Substitutions in a nanobody against a Fibrobacter WXG100 protein

The target is a Fibrobacter protein of the WXG100 family (proteins of 100 residues with WXG).

Target sequence: MAFFTKSNLEDLRKEADQLSICVEHFLYAAEHIPESDWKTKGFYDNCIEKCNGRLKAIHFLMESIRRGRPVTEEELEESRELEDEKLSKLTKNAK

Starting nanobody, numbered sequentially along the chain: QVQLVETGGGLVQPGGSLRLSCTASGFTFHYAAMNWVRQAPGKGLEWLSGIGHDGKDTYYADSVKGRFTISRDNAKNTLYLQMNSLQPDDTAVYFCAKGPPYRPLPDGDKDFAIWGQGTQVTVSS

Structure prediction before any mutation:
Amino acid sequence: MAFFTKSNLEDLRKEADQLSICVEHFLYAAEHIPESDWKTKGFYDNCIEKCNGRLKAIHFLMESIRRGRPVTEEELEESRELEDEKLSKLTKNAK
Amino acid sequence: QVQLVETGGGLVQPGGSLRLSCTASGFTFHYAAMNWVRQAPGKGLEWLSGIGHDGKDTYYADSVKGRFTISRDNAKNTLYLQMNSLQPDDTAVYFCAKGPPYRPLPDGDKDFAIWGQGTQVTVSS
């Protein structure tokens, strides 16, 4: 089981910053693809979903590290599920 | 010109409610994650809540979870904070900020590139 330290907060935050920029760029790209090019739009939509899933996992991991406790089995499972098709489907189907 | 403008602050009695608004201009609002932070008199900045670009992922500090609700209307370029059950300890200047939707690092002013000017909330009998 991986144990995150305070030094890992800076690395996770840098990744979150990069992912946020990527989401902005993918959103711009998806808006400028013709509706008829559904394959390319689908590719960008999938990239956005993966970035947002990882961002949520990073938030969870950073909060666990700030509290000064090891990542639990439940937290690790939730992090993996945030990058899973299951969480991506829930994000797509949020109604 | 990039700008965030907070409104909706004011004086309210303990137990009352307020809804803050943050209107964005000069950048594409619906691409950005957004945050609310506050600064109480004589204290440092406190992150309160964050929200993803489409409003589906929301995040809260423990101190406000269950009392405050973040939301956004991308068609109006506006971020909201509904604040319920307000107490004197909630007295502060409230800011909205563009950036990743989580609590910044301890020297985290640099984690948010764009800030509003703030709106004062005062909770007093």

All structures and outcomes here are computed predictions, plausible but untested by experiment.

Binder Tyr31 lies against target Glu24, Leu27, Tyr28 and Glu31, hydrogen bonding to the last. Is Tyr31Leu expected to increase affinity?

Result: No; a large decrease is expected, and the start remains the running best. The variant cannot be placed reliably, probably because leucine lacks tyrosine's broad ring and hydroxyl.

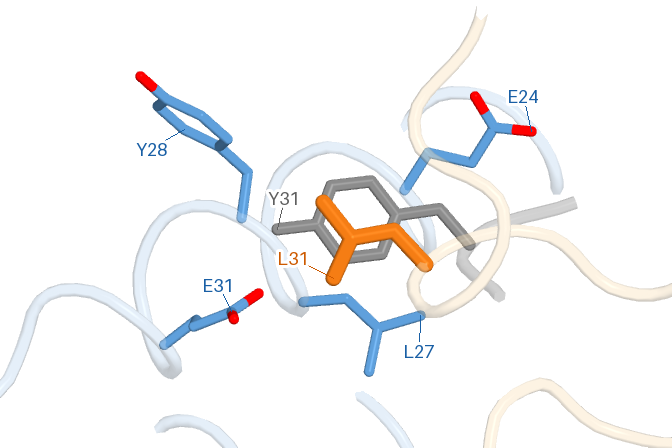
Tyr31Leu by target Glu24, Leu27, Tyr28 and Glu31, with the old side chain gray, the new one orange and target residues blue. These views use one predicted model apiece and draw its polar contacts as dashes; the description keeps to bonds found in a majority of the models.

Binder Pro100 grazes target Ala16, Asp17 and Ser20, while binder Tyr102 rests on target Arg13, Ala16 and His59. Is Pro100Ser with Tyr102Gln a gain, a loss or neutral?

Result: Neutral, as modelled, and neither is kept. The binder sits differently, with a backbone hydrogen bond from Ser100 to target Arg66 and Gln102 brushing target Arg67. The new arrangement may offset the lost packing.

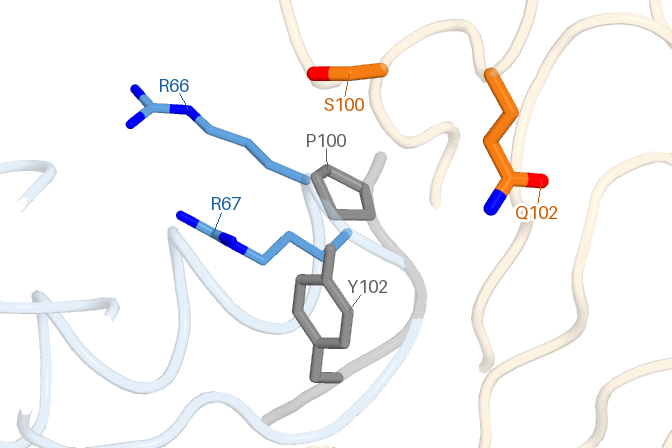
Pro100Ser and Tyr102Gln by target Arg66 and Arg67.

Binder Lys98 forms a salt bridge with target Glu24. Before Lys98Tyr goes on an order sheet, does it hurt binding?

Result: Yes, predicted binding suffers badly, and it is dropped. No dependable pose emerges, plausibly because neutral tyrosine cannot replace the charge pair.

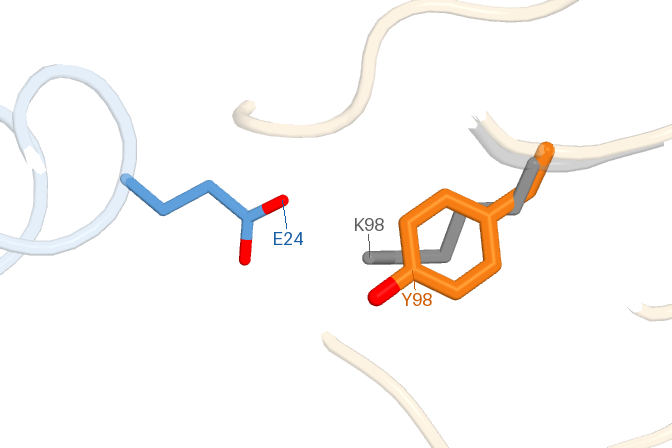
Lys98Tyr by target Glu24.

Binder Arg103 pairs with target Glu63 but also presses against the positively charged target Arg66. Which way does binding move with Arg103Met?

Result: Upward, by prediction, making this the running best. Met103 lies against target Arg13. Removing a positive charge from these arginine-rich surroundings probably outweighs losing the salt bridge.

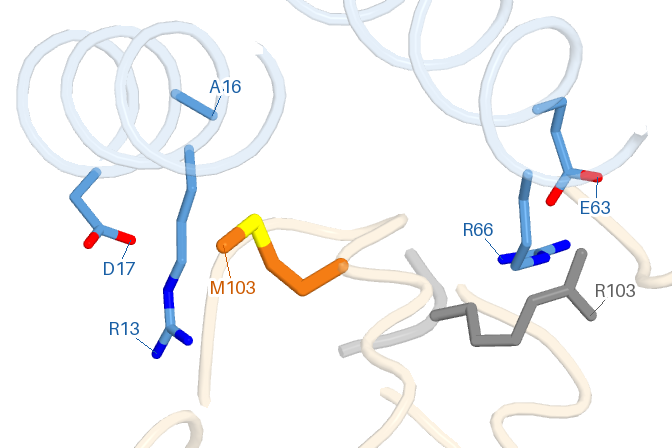
Arg103Met by target Arg13, Glu63 and Arg66.

Binder His30 hydrogen bonds to target Glu31. Binder Tyr102 now touches target Leu55, Lys56 and His59, hydrogen bonding to the backbone there. Is His30Arg with Tyr102Val expected to increase affinity?

Result: Yes, a large increase is expected, and both carry forward. Arg30 forms a salt bridge with target Glu31. Val102 nestles among target Arg13, Ala16, His59 and Met62, with a backbone hydrogen bond to that arginine, and binder Met103 also reaches target Met62. Charge pairing and a compact nonpolar fit may both contribute.

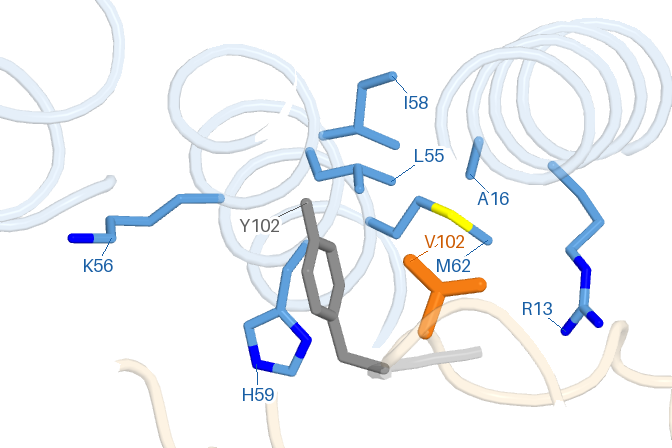
Tyr102Val by target Arg13, Ala16, Leu55, His59 and Met62.

Binder Ala32 skims target Glu24, and binder His53 leans on target Leu27. Is Ala32Tyr with His53Asn a gain, a loss or neutral?

Result: A large predicted loss, so the running best stands. The binder docks differently, and neither new residue keeps a stable contact. Added bulk at 32 or lost ring packing at 53 could be responsible.

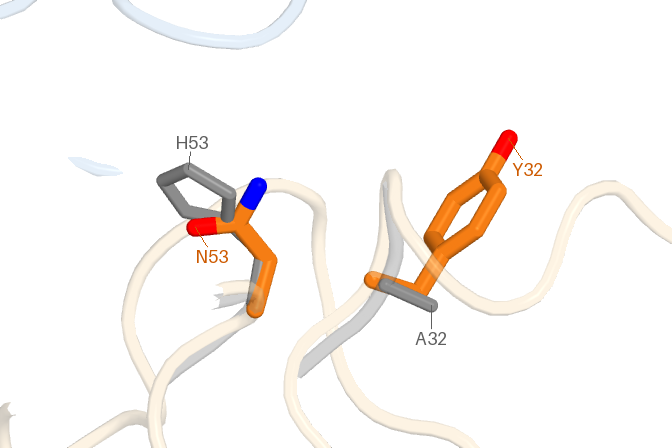
Ala32Tyr and His53Asn, with no target residue near enough to draw.

Binder Tyr59 covers target Lys56 and His59, and binder Pro100 sits on target Ala16, Asp17 and Ser20. Would Tyr59Asn with Pro100Gly hurt binding?

Result: Yes, severely in the model, and both are dropped. Asn59 hardly reaches target His59, and binder Val102 loses its packing against target Arg13. Gly100 makes a backbone hydrogen bond to target Ser20, apparently too little to replace the rings' surface and rigidity.

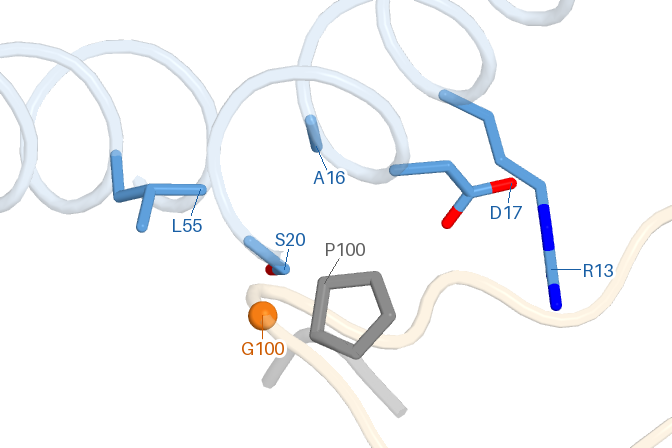
Pro100Gly by target Ala16, Asp17 and Ser20.

Binder Gly99 brushes target Ser20, and binder Asp111 has a backbone hydrogen bond to target Arg13. Which way does binding move with Gly99Asn and Asp111Glu?

Result: Sharply downward in the prediction, with no reliable pose, and neither is kept. Position 99 may lack room for a side chain, although the longer acid at 111 could also matter.

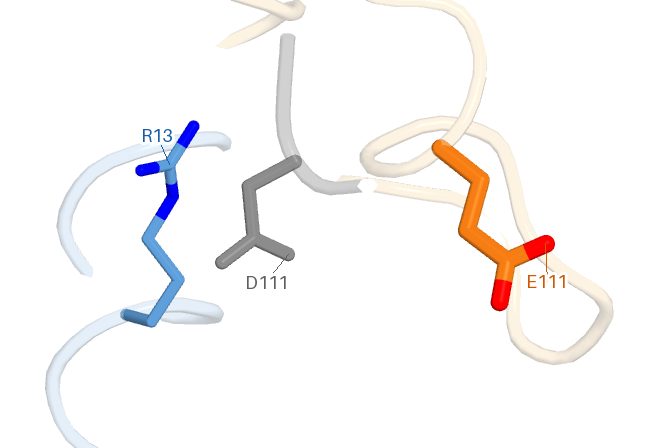
Asp111Glu by target Arg13.

Binder His53 contacts target Leu27, and binder Val102 contacts target Arg13, Ala16, His59 and Met62. Is His53Ala with Val102Ala expected to increase affinity?

Result: No; a large decrease is expected, leaving the running best unchanged. Ala53 only grazes target Leu27, as Ala102 does target His59 and Met62. Methyl groups are probably too small to maintain the packing.

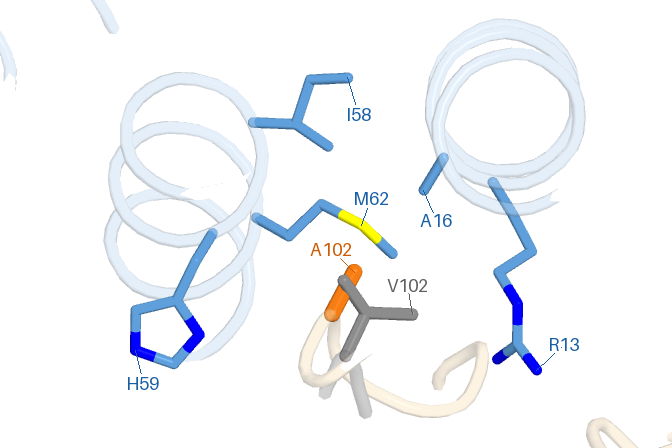
Val102Ala by target Arg13, Ala16, His59 and Met62.

Binder His53 rests on target Leu27. Binder Met103 lies along target Met62, Glu63 and Arg66, with a backbone hydrogen bond to target Arg13. Is His53Thr with Met103Asn a gain, a loss or neutral?

Result: A large computed loss, and both are discarded. The binder has no trustworthy placement, perhaps because the shorter polar side chains cover less nonpolar surface.

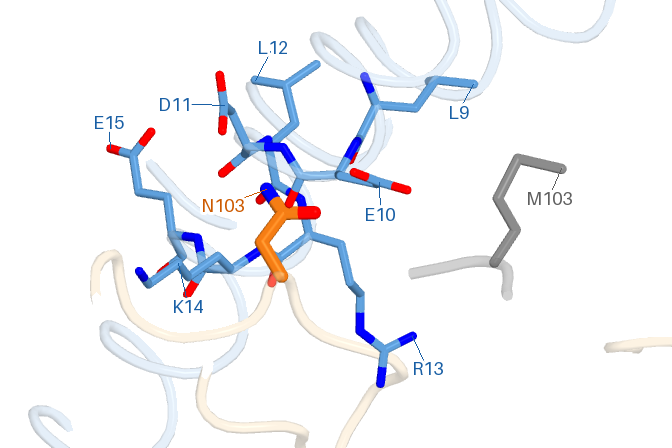
Met103Asn by target residues Leu9 through Glu15.

Binder Ala33 and Lys110 have no consistent contact with the target. Before Ala33His with Lys110Pro is ordered, does the pair hurt binding?

Result: No, it is predicted to help, and both join the running best. His33 hydrogen bonds to target Ser20 and Asn52 and fits against target Ser20, Val23 and Leu55. Binder Lys65 gains a salt bridge to target Glu63, while binder Val102 trades packing on target Arg13, Ala16 and Met62 for Ile58. Histidine plausibly fills unused space, but Pro110, still off the target, could help by stiffening its loop.

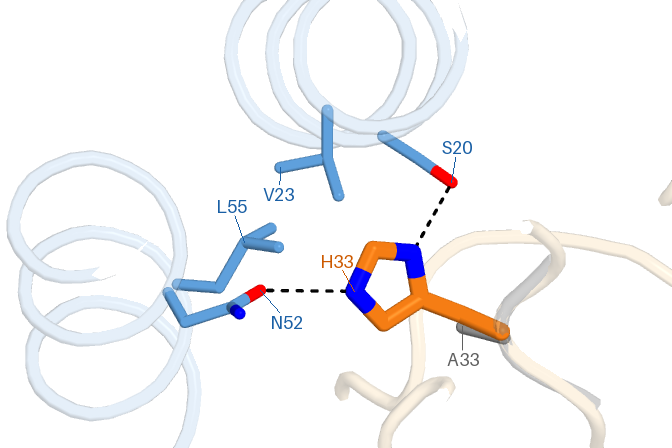
Ala33His by target Ser20, Val23, Asn52 and Leu55.

Binder Tyr59 now spans target Lys56, His59 and Phe60, while binder Gly99 skims target Ser20. Which way does binding move with Tyr59Trp and Gly99Asp?

Result: Steeply downward, as modelled, so neither stays. Trp59 retains only target His59, and Asp99 still just brushes target Ser20. Binder Pro100 stops packing against that serine, and binder Val102 leaves target Ile58, suggesting a disturbed loop alongside a poorer ring fit.

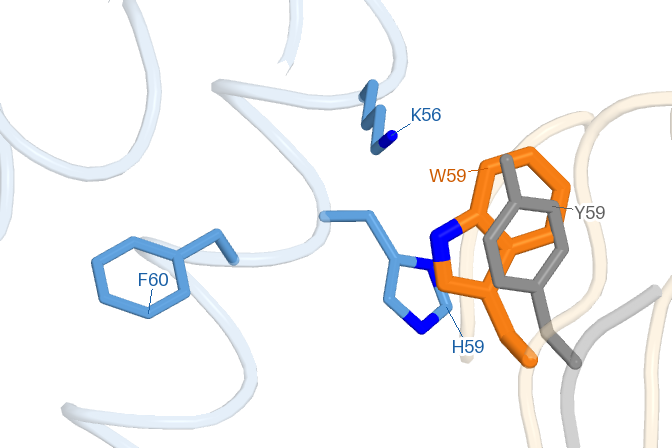
Tyr59Trp by target Lys56, His59 and Phe60.

Binder Leu105 touches target Leu9 and Met62, and binder Tyr59 covers target Lys56, His59 and Phe60. Is Tyr59Trp with Leu105Val expected to increase affinity?

Result: No; a decrease is expected, and the running best holds. Trp59 misses target Phe60, and Val105 moves to target Arg13. Reduced hydrophobic contact at either site could explain the decline.

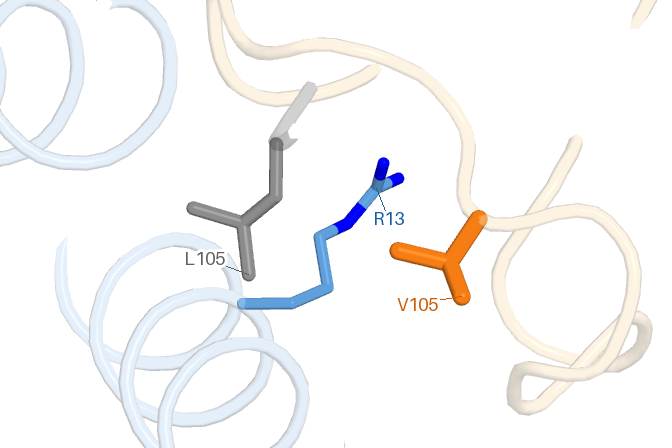
Leu105Val by target Arg13.

Binder His33 engages target Ser20, Val23, Asn52 and Leu55, and binder Pro106 rests on target Ile65 and Arg66. Is His33Asn with Pro106Glu a gain, a loss or neutral?

Result: A predicted loss, and neither is kept. Asn33 preserves only the hydrogen bond to target Ser20, and Glu106 grazes target Arg66 without forming a salt bridge. Polar groups alone seem unable to replace the rings' packing.

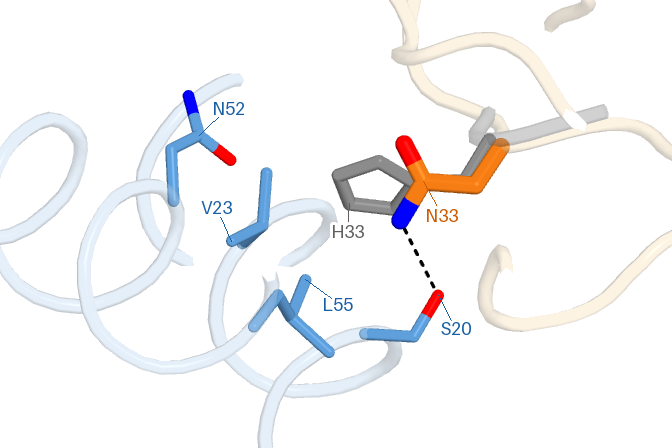
His33Asn by target Ser20, Val23, Asn52 and Leu55.

Binder Met103 lies across target His59, Met62, Glu63 and Arg66, and binder Tyr59 across target Lys56, His59 and Phe60. Would Tyr59Trp with Met103Asp hurt binding?

Result: Yes, computed binding suffers, and both are dropped. Asp103 gains a salt bridge to target Arg66 but leaves methionine's other packing partners, and Trp59 again misses target Phe60. The charge pair apparently cannot repay the lost surface.

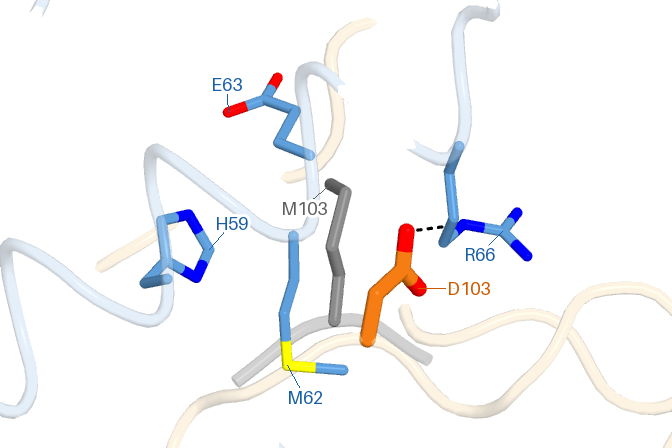
Met103Asp by target His59, Met62, Glu63 and Arg66.

Binder Tyr31 contacts target Glu24, Leu27, Tyr28 and Glu31, and binder Leu105 contacts target Leu9 and Met62. Which way does binding move with Tyr31Asn and Leu105Gln?

Result: Far downward, by prediction, so the running best remains. The pose shifts and neither amide holds onto the target, probably because these patches suit aromatic or hydrophobic partners.

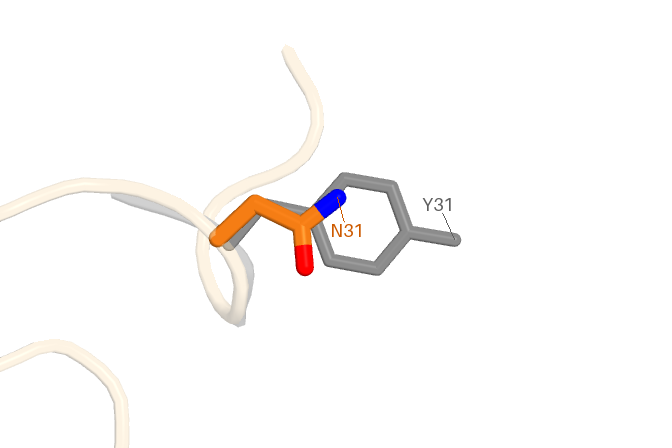
Tyr31Asn, with no target residue near enough to draw.

Binder Tyr31 covers target Glu24, Leu27, Tyr28 and Glu31, while binder Lys98 pairs with target Glu24. Is Tyr31Val with Lys98Tyr expected to increase affinity?

Result: No; a large decrease is expected, and neither carries forward. In a different pose, Val31 meets only target Tyr28 and Tyr98 brushes target Tyr44. Losing the ring at 31 and the salt bridge likely unseats the binder.

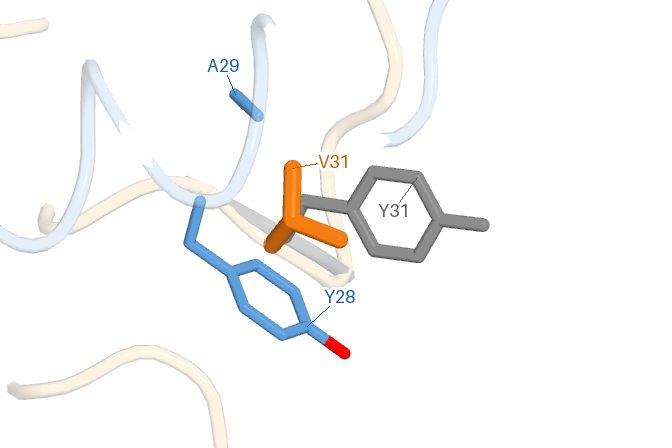
Tyr31Val by target Tyr28 and Ala29.

The overall best carries His30Arg, Ala33His, Tyr102Val, Arg103Met and Lys110Pro. It is predicted to bind far better than the start, with a confidently modelled interface.

Final sequence: QVQLVETGGGLVQPGGSLRLSCTASGFTFRYAHMNWVRQAPGKGLEWLSGIGHDGKDTYYADSVKGRFTISRDNAKNTLYLQMNSLQPDDTAVYFCAKGPPVMPLPDGDPDFAIWGQGTQVTVSS

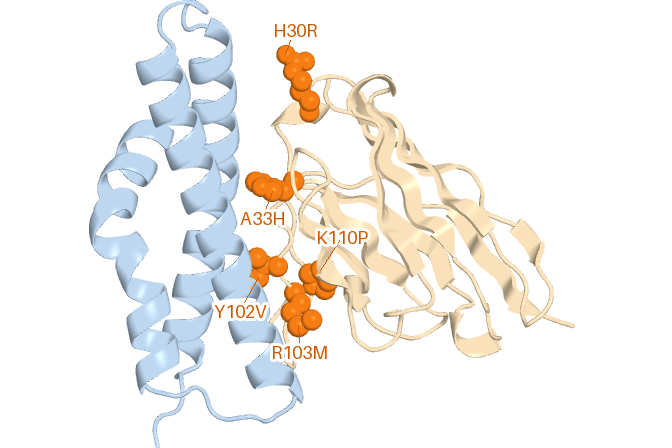
The final complex, with the target pale blue, the binder pale orange and side chains that differ from the start as orange spheres.

The predictions favor a binder that meets target Glu31 and Glu24 with positive charges, Arg30 and Lys98, and lays Tyr31 alongside them. They also favor histidines at binder positions 33 and 53, combining packing with hydrogen bonds around target Val23 and Asn52, and binder Tyr59 over target Lys56, His59 and Phe60. In the binder's CDR3 loop, they prefer nonpolar Pro100, Val102, Met103, Leu105 and Pro106 against the target helices.

Single substitutions support Tyr31, Lys98 and Met103, while the other preferences rest on paired changes and are less certain. On the binder, the predictions argue against removing the ring at 31 or the charge at 98, placing either charge at 103, enlarging Ala32, Tyr59 or Gly99, and trading well-packed side chains for alanine or short polar ones.